# Notes on a helix-and-strand face of a nematode serum response factor homolog

The most distinctive feature of this site is a lysine on a helix, three residues after a glutamate, so that opposite charges lie close together. The target is a serum response factor homolog from the *Meloidogyne incognita* group, possibly only one domain of it. Serum response factors are MADS-box transcription factors. Every structure and outcome in these notes comes from computation; none has been measured.

Target sequence: GAGSSNCILLPNGKKTKGRVKIKMEYIGNKLRRYTTFSKRKTGIMKKANELSTLTGTQVLLLVASETGHVYAFATSKLKPMILSEPGKQLIQNCLNATEVFPLFPF

Starting antibody, heavy then light variable domain: VH: QVQLVQSGGGVVQPRRSLRLSCAASGFTFSTYTMHWVRQAPGKGLEWVAVIWFDGSKKYYADSVKGRFTVSRDNSKNTLYLQMNSLRAEDTSVYYCARADLLIEIFGGSFYSLPTWGQGTLVTVSS VL: QPVLTQPPSASGSPGQRVTISCSGSSSNIGRSGVNWYQQLPGTAPKLLIYSNDFRPSGVPDRFSGSKSGTSASLAISGLQSEDEAVYYCAAADSSLDFGRVFGGGTKLTVL

Structure prediction before any mutation:
């Protein structure tokens, strides 16, 4: 299609073209931001699972939404980082911190 | 420091109504999904209802569906259970409980209830 | 509507090891982490084990959990008199939207 500005989007089964149009900046509209978060979160979770399954690597992915929900993917050796009591406490402390934490080696 | 303090129980006649309250403190109430669980005298635990952190989703056990309504007021850090058309078999200690902050693990569900209120007795007697 | 099956009672002497079983199906234990709750007389349930074998802070390591297939087990070693309580297993179930299914409870008698 000559003469179509939308023809920069190739109809060859490549589905990333719409994402290329998205400007990489904070989305101000709350509803649009939540919709984007949901789609992107689902996608990166799938990719983390594919990476670990295809290559046998250990992967931890932690996503905390602006509404305070915590979503995770973890391979078996890394699951204690999000499921153990010390791990959950660390996640909670980090998400609630006002920015600066004391350093650990003391 | 995390606390759930319950109120509103009592003795009530069948077909009457009662509202239970569960006041939360020590955590950000508006980010946590909340549950009601009941226990009839001498019996086991029975799940009653769940309400999503923002009140947008509510689900009920079949035994109470249509009669009970769970609700929350995030500005007051309070969870409610409105119980209508009460029956003798609704006699129980009612507990409110807070779900874990981690609500989803890809490929599986995570459903612990680490924090419980002290329980409120509701007696339905004729 | 689904239920998890537990023995109604168990007993042991101080210092012994006791195991409490919990049986379910592929729609609950087979796909869900299993939690265990301890209920001391006259008190609210207390989370004892979550996600099969993790312990909350403050729960002694003599409490342990395991899961195999559609069954789960709580083990208590070094049994003490204060362990006398009712123990409930719990899991999600595919028929319950965000609800919980509980076992019927096991009353543990010490001595």
């Amino acid at each position: 299609g000559a003469g179509s500005s939308n023809c920069i989007l190739l109809p060859n089964g490549k589905k990333t073209k719409g994402r290329v149009k998205i400007k990489m900046e904070y989305i101000g509209n709350k509803l649009r931001r939540y919709t984007t978060f949901s789609k992107r979160k689902t996608g990166i979770m799938k990719k983390a699972n594919e990476l670990s399954t295809l290559t046998g690597t250990q992967v931890l992915l932690l996503v905390a939404s602006e509404t305070g929900h915590v979503y995770a993917f973890a391979t078996s050796k890394l699951k204690p980082m999000i499921l153990s009591e010390p791990g959950k406490q660390l996640i909670q402390n980090c998400l609630n911190a006002t920015e600066v934490f004391p350093l650990f080696p003391f | 420091q995390v606390q759930l303090v319950q109120s509103g129980g009592g003795v009530v006649q069948p077909r009457r109504s009662l509202r239970l309250s569960c006041a939360a403190s020590g955590f950000t109430f508006s980010t946590y999904t909340m549950h009601w669980v009941r226990q009839a005298p001498g019996k086991g635990l029975e799940w009653v209802a769940v309400i999503w952190f923002d009140g947008s989703k509510k689900y009920y056990a079949d035994s109470v569906k249509g009669r009970f309504t769970v609700s929350r007021d995030n500005s007051k850090n309070t969870l409610y259970l409105q119980m209508n058309s009460l029956r003798a078999e609704d006699t129980s200690v009612y507990y409110c409980a807070r779900a874990d902050l981690l609500i989803e693990i890809f490929g599986g569900s995570f459903y612990s209830l680490p924090t419980w209120g002290q329980g409120t007795l509701v007696t339905v007697s004729s | 509507q689904p239920v998890l099956t537990q023995p109604p009672s168990a007993s042991g002497s101080p210092g012994q090891r006791v195991t409490i079983s919990c049986s379910g199906s592929s729609s609950n234990i087979g796909r869900s982490g299993v939690n265990w709750y301890q209920q001391l007389p006259g008190t609210a349930p207390k989370l004892l084990i979550y996600s099969n074998d993790f312990r909350p802070s403050g729960v002694p390591d003599r409490f342990s959990g395991s899961k195999s297939g559609t069954s789960a087990s709580l083990a208590i070693s070094g049994l003490q008199s204060e362990d006398e309580a009712v123990y409930y297993c719990a899991a999600a179930d595919s028929s319950l939207d965000f609800g919980r299914v509980f076992g019927g409870g096991t009353k543990l008698t010490v001595l």

## The target face

The lysine is Lys88 and the glutamate Glu85. Nearby helical residues include Ile82, Leu83, Gln89 and Gln92. Beside them runs a strand, His69 to Phe73, with Met45 and Asn49 on another helix. Residues are numbered sequentially along each chain.

The starting antibody is the first template. Its modelled placement on the target is unreliable, so what its residues touch cannot be stated.

## Heavy CDR-H3 and the light-chain edge

The first variant combines heavy p.Ile103Met, in CDR-H3, with light p.Ser51Asn, in CDR-L2. The old contacts are unknown. Predicted binding is essentially unchanged, and the template stays. The new contacts are unreadable too. Both changes are mild, one greasy side chain for another and one polar for another, which may be why little shifts.

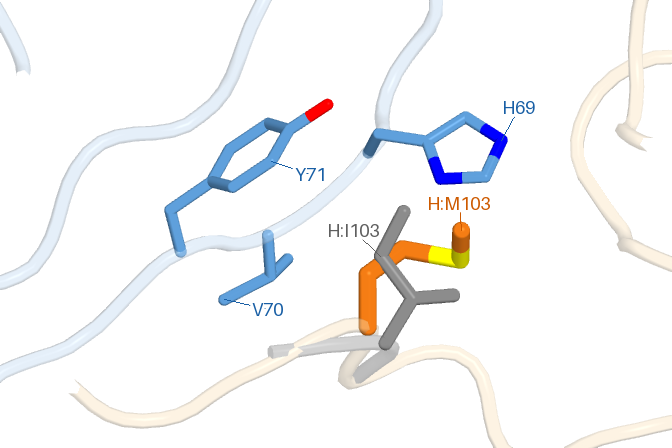
Heavy p.Ile103Met near target His69, Val70 and Tyr71, with the old side chain gray, the new one orange and the target blue. Each close-up shows one of several predicted models, with close polar atoms joined by dashes; some don't hold up in repeat predictions, and the text doesn't count them.

Next come two CDR-H3 changes, heavy p.Leu101Asp and heavy p.Phe110Met, again with no readable contacts beforehand. Predicted binding is reduced, so neither is kept. The new pose is no clearer. A charge replacing greasy Leu101 is a plausible cause, but the pair cannot be separated.

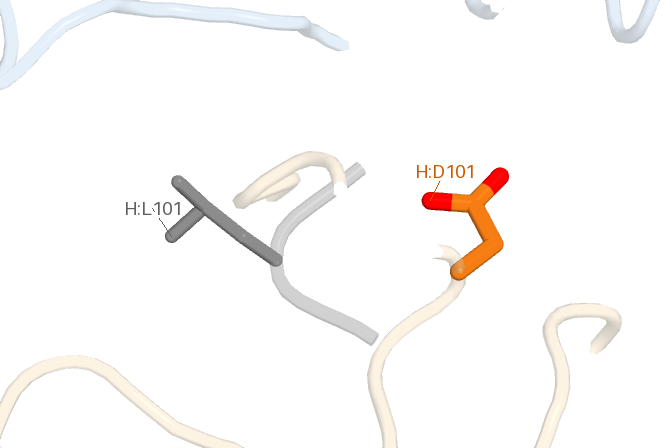
Heavy p.Leu101Asp, with the old binder laid onto the new pose; no target residue is close enough to be drawn.

Another variant joins heavy p.Asp100Phe, in CDR-H3, to light p.Tyr50Trp, a framework position bordering CDR-L2. What the old residues touch is unknown. Predicted binding is weaker, and the template stands. The contacts remain unresolved; perhaps a large, nonpolar ring suits heavy position 100 poorly, though the light change may contribute.

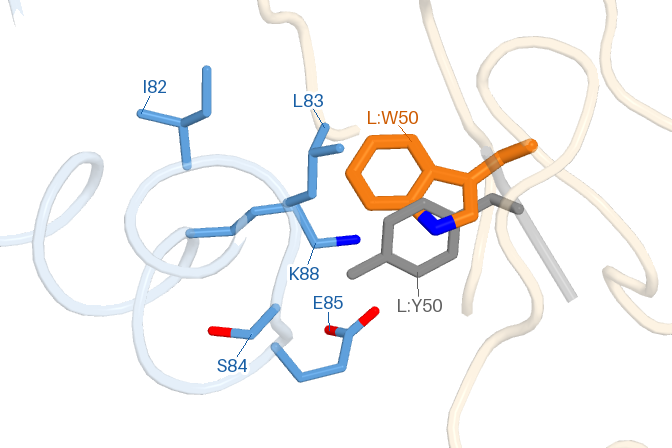
Light p.Tyr50Trp near target Ile82, Leu83, Ser84, Glu85 and Lys88.

## Heavy CDR-H2, then position 100 again

Heavy p.Phe53His is a single change in CDR-H2, at a residue whose contacts cannot be read. Predicted binding is about the same, and the template is retained. This time contacts do appear: the His53 side chain hydrogen-bonds to the backbone of target Thr67 and rests against Thr67 and His69. With no reliable view of Phe53, these contacts do not explain the result.

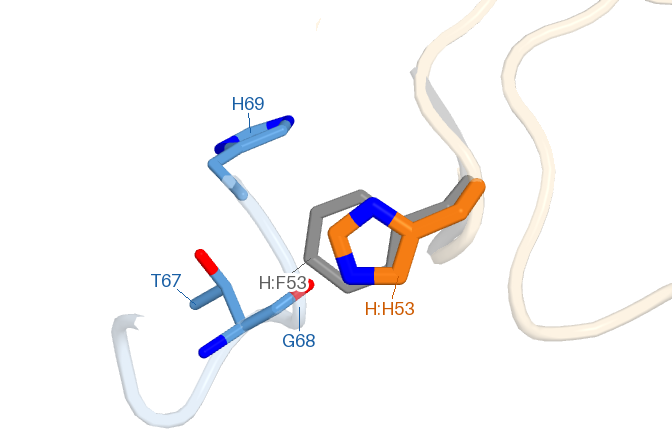
Heavy p.Phe53His near target Thr67, Gly68 and His69, with the old binder laid onto the new pose.

Heavy p.Asp100Lys is then paired with light p.Tyr50Ile. The old contacts are still undefined. Predicted binding is reduced, and the template does not move. No dependable new contacts emerge. Reversing the charge at heavy 100 could be unfavorable on a face that carries lysines, but losing the light-chain aromatic ring could matter as well.

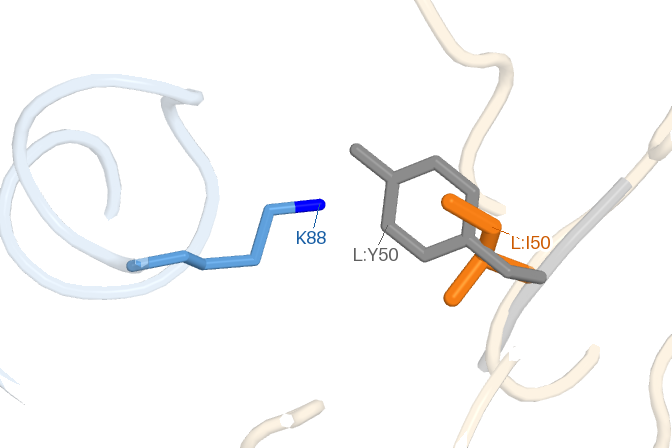
Light p.Tyr50Ile near target Lys88, with the old binder laid onto the new pose.

## Heavy positions 110 and 103

Heavy p.Phe110Ser is tested alone in CDR-H3, replacing a large ring with a small polar side chain. The ring's contacts are unknown. Predicted binding is unchanged to any useful degree, so Phe110 remains. The serine's contacts are equally unclear, and the model offers no explanation.

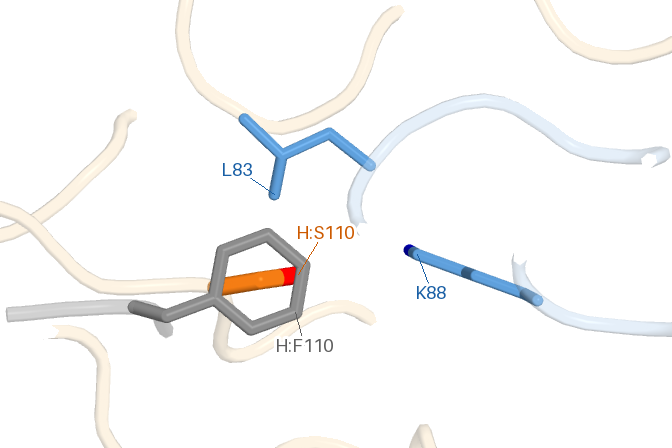
Heavy p.Phe110Ser near target Leu83 and Lys88.

Heavy p.Ile103Ser makes a similar swap, greasy to small and polar, at another CDR-H3 position with no readable contacts. Predicted binding again comes out level with the template, which keeps Ile103. Nothing in the unresolved pose says why the loss of greasy surface costs so little.

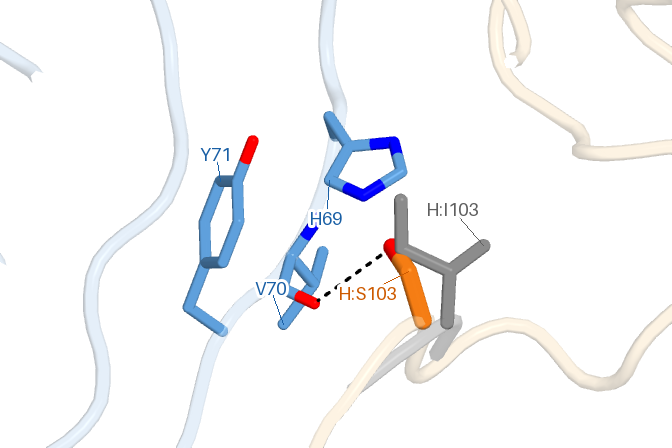
Heavy p.Ile103Ser near target His69, Val70 and Tyr71.

Heavy p.Phe110Tyr, also alone, keeps the ring and adds a hydroxyl. The old residue's contacts are still unknown. Predicted binding is far stronger, and Tyr110 enters the template. The pose can now be read: Tyr110 lies against target Leu83, and its backbone hydrogen-bonds to Lys88. A ring that is both greasy and polar may suit this mixed surface, though the contacts show no role for the hydroxyl.

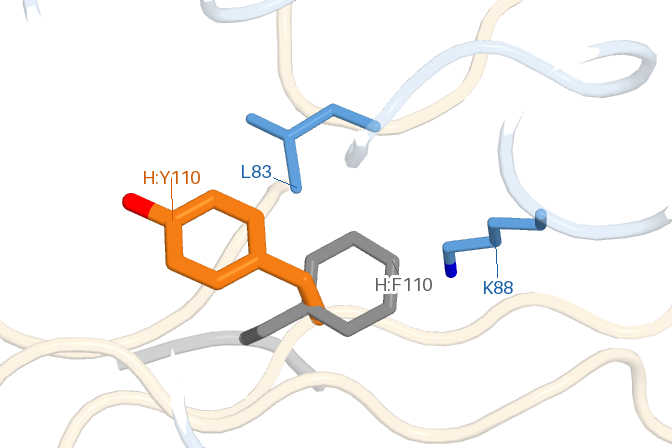
Heavy p.Phe110Tyr near target Leu83 and Lys88.

## Heavy position 106

In the new template, heavy Phe106 of CDR-H3 nestles against target Met45, Asn49 and Phe73. Heavy p.Phe106Val is the only change in the next variant. Predicted binding is much weaker, and Phe106 stays. Val106 merely grazes Ala72 and Phe73; heavy Ile103 gains contact with Ile82, while heavy Leu101 loses Lys88. Valine is probably too small to replace the ring's contact surface.

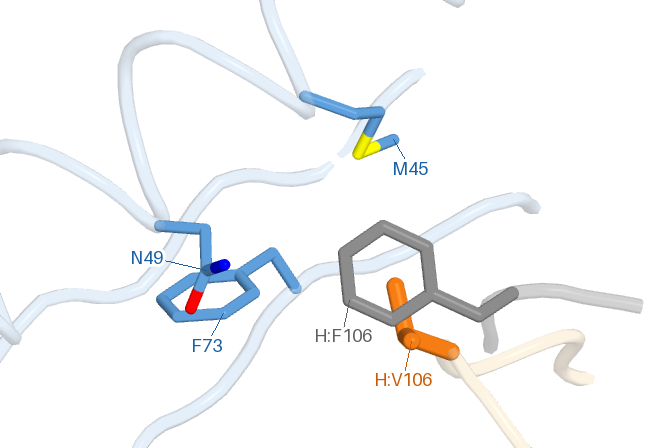
Heavy p.Phe106Val near target Met45, Asn49 and Phe73.

## Heavy CDR-H1 and the Lys88 region

A double variant carries heavy p.Tyr32Phe, in CDR-H1, and heavy p.Asp100Asn, in CDR-H3. In the template, Tyr32 hydrogen-bonds to target Gln89 and Asp100 forms a salt bridge with Lys88. Predicted binding is improved, and both changes join the template. Phe32 keeps only slight contact with Gln89, whereas Asn100 hydrogen-bonds to both Glu85 and Lys88 and lies along Lys88. On the light chain, Tyr50 shifts from Glu85 to Leu83, and Phe54 from Ser84 to Lys79. A neutral amide likely sits more easily than an acid beside Glu85, but the two changes are not tested apart.

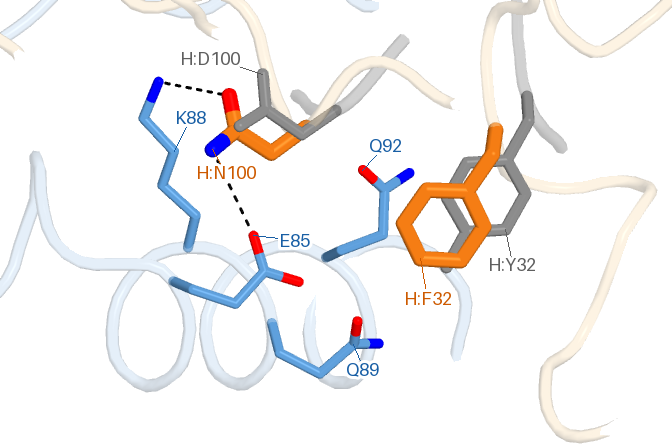
Heavy p.Asp100Asn and p.Tyr32Phe near target Glu85, Lys88, Gln89 and Gln92.

Heavy p.Thr31Lys, in CDR-H1, is next combined with heavy p.Ile105Val, in CDR-H3. Thr31 hydrogen-bonds through its backbone to target Gln92 and touches Asn96; Ile105 only skims Ala72, Ile82 and Leu83. Predicted binding is far weaker, and the template holds. Lys31 has no lasting contact, and Val105 skims Ala72, Phe73 and Ala74. Elsewhere, Asn100 no longer lies along Lys88, and light Phe54 trades Lys79 for Ser84. The longer, charged lysine may fit poorly where threonine sat, though Val105 is not excluded as a cause.

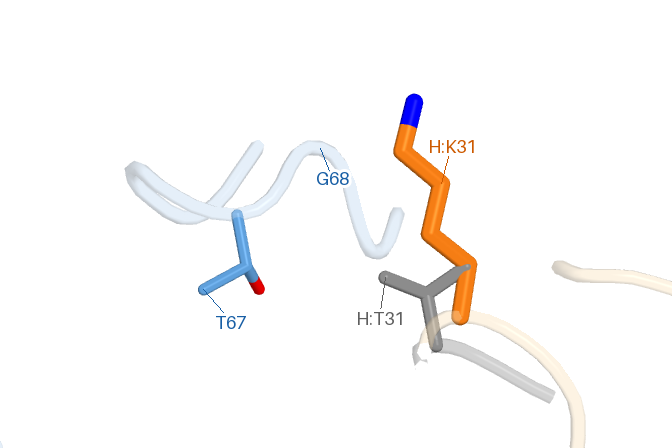
Heavy p.Thr31Lys near target Thr67 and Gly68, with the old binder laid onto the new pose.

## The strand-facing stretch of CDR-H3

Heavy p.Glu104Thr now comes with light p.Ser51Ile. Glu104 hydrogen-bonds to target His69, pairs backbone to backbone with Val70 and Ala72, and rests on Tyr71; light Ser51 touches Leu83. Predicted binding is greatly reduced, so neither change is kept. Thr104 retains the backbone pairing and Tyr71 but not the His69 bond, while Ile51 still meets Leu83. Heavy Phe53 gains Gly68, light Tyr50 loses Leu83, and light Phe54 loses Lys79. Threonine is shorter and uncharged, which may cost the His69 bond; the light change could also contribute.

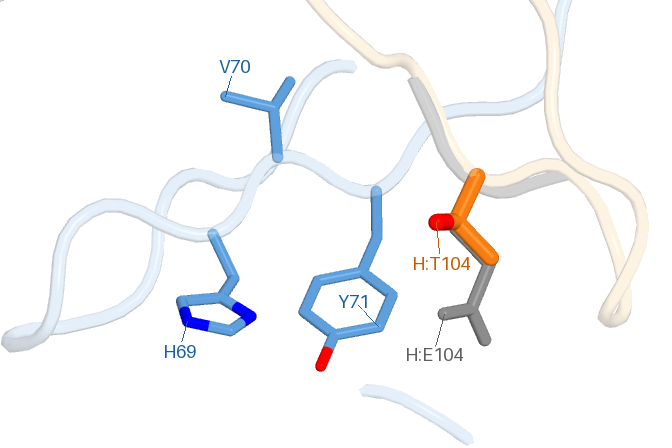
Heavy p.Glu104Thr near target His69, Val70 and Tyr71.

Heavy p.Ile103Trp and heavy p.Glu104Ile change two neighbors at once. Ile103 touches target Val70, and Glu104 has the strand contacts just described. Predicted binding is again far weaker, and the template persists. The model no longer places either new residue reliably. Tryptophan's bulk and the loss of glutamate's charge are both possible causes.

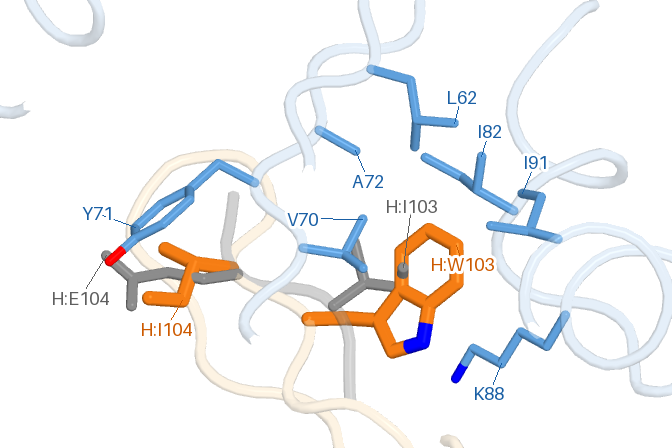
Heavy p.Ile103Trp and p.Glu104Ile near target Leu62, Val70, Tyr71, Ala72, Ile82, Lys88 and Ile91.

Heavy p.Phe106Tyr is paired with heavy p.Tyr111Asp. Phe106 sits against target Met45, Asn49 and Phe73; Tyr111 makes only slight contact with Lys88. Predicted binding is much reduced, and both old residues stay. Neither replacement has a dependable position. A hydroxyl may be unwelcome where Phe106 meets greasy side chains, but Asp111 could equally be responsible.

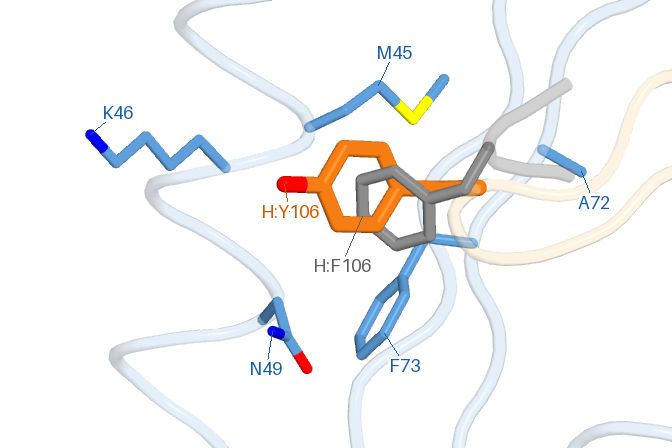
Heavy p.Phe106Tyr near target Met45, Lys46, Asn49, Ala72 and Phe73.

Heavy p.Asn100Asp, which restores the original acid, is joined by light p.Gly33Ala in CDR-L1. Asn100 hydrogen-bonds to target Glu85 and Lys88 and lies along Lys88; Gly33 has no lasting contact. Predicted binding falls a long way, and Asn100 stays. Asp100 forms a salt bridge with Lys88 and still lies along it, but the Glu85 bond is gone. Heavy Ile105 gains Ala72 and Leu83, light Phe54 gains Ser84, and Ala33 remains without contact. Repulsion between Asp100 and Glu85 is a likely contributor, though Ala33 is not ruled out.

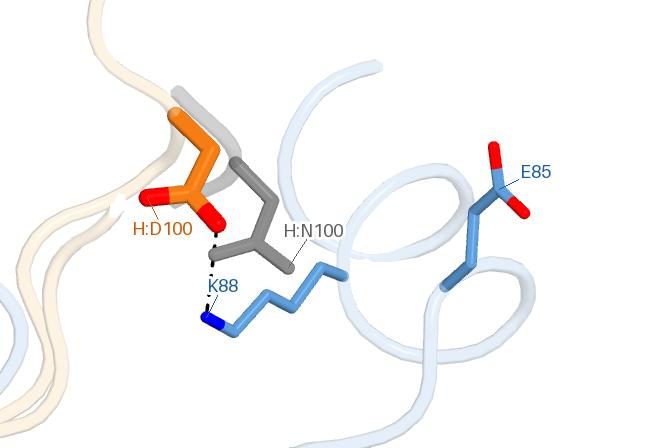
Heavy p.Asn100Asp near target Glu85 and Lys88.

The last variant combines heavy p.Glu104Leu with heavy p.Phe106Val. Glu104 bonds to target His69 and pairs with the strand, while Phe106 fills its place by Met45, Asn49 and Phe73. Predicted binding is far weaker, and the template is final. Leu104 lies against His69 and Tyr71 and keeps the backbone pairing, but lacks the His69 hydrogen bond; Val106 has no lasting contact. Heavy Ile103 gains Ile82 and Lys88, and heavy Ile105 gains Ala72, while light Tyr50 loses Leu83 and light Phe54 loses Lys79. The smaller Val106 probably contributes, as the same change alone also weakens predicted binding.

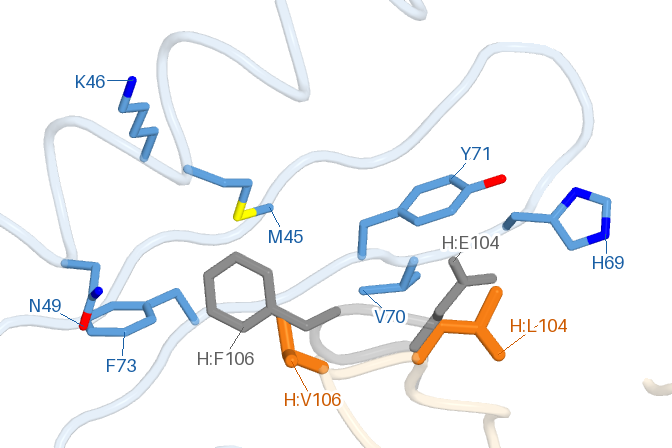
Heavy p.Glu104Leu and p.Phe106Val near target Met45, Lys46, Asn49, His69, Val70, Tyr71 and Phe73.

## The final template

The overall best design carries heavy p.Phe110Tyr, p.Tyr32Phe and p.Asp100Asn. Its predicted binding is far stronger than the starting antibody's, and its modelled interface is moderately confident.

Final sequence: VH: QVQLVQSGGGVVQPRRSLRLSCAASGFTFSTFTMHWVRQAPGKGLEWVAVIWFDGSKKYYADSVKGRFTVSRDNSKNTLYLQMNSLRAEDTSVYYCARANLLIEIFGGSYYSLPTWGQGTLVTVSS VL: QPVLTQPPSASGSPGQRVTISCSGSSSNIGRSGVNWYQQLPGTAPKLLIYSNDFRPSGVPDRFSGSKSGTSASLAISGLQSEDEAVYYCAAADSSLDFGRVFGGGTKLTVL

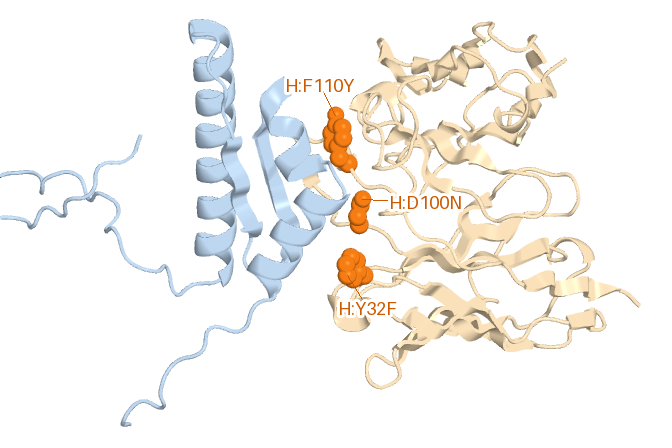
The whole final complex, with the target pale blue, the binder pale orange and the side chains that differ from the start shown as orange spheres.

## What this target wants from a binder

The predictions favor a CDR-H3 that carries most of the interface. Position 106 calls for phenylalanine against Met45, Asn49 and Phe73: valine alone is much worse, and tyrosine fares badly in a pair. Position 110 favors tyrosine, the clearest single gain.

Around Lys88, a compact neutral amide at heavy 100 looks best, since it reaches Glu85 as well. Phenylalanine, lysine and aspartate all do worse there, but always alongside another change. Heavy Leu101, against Val70, Lys88 and Ile91, is best left greasy, as far as one paired test shows. Heavy Arg98, in a salt bridge with Glu85, is untested.

At heavy 104, glutamate joins a side-chain bond to His69 with backbone pairing along the strand. Threonine, isoleucine and leucine all accompany large predicted losses, each in a pair. Heavy 103 tolerates methionine or serine in the starting template, but tryptophan is best avoided, with the same doubt about its partner. In CDR-H1, keeping Thr31 is the safer choice. Light Tyr50, Ser51 and Phe54 cover Leu83 and its neighbors; changes at 50 and isoleucine at 51 appear only in weaker pairs, so their own cost remains open.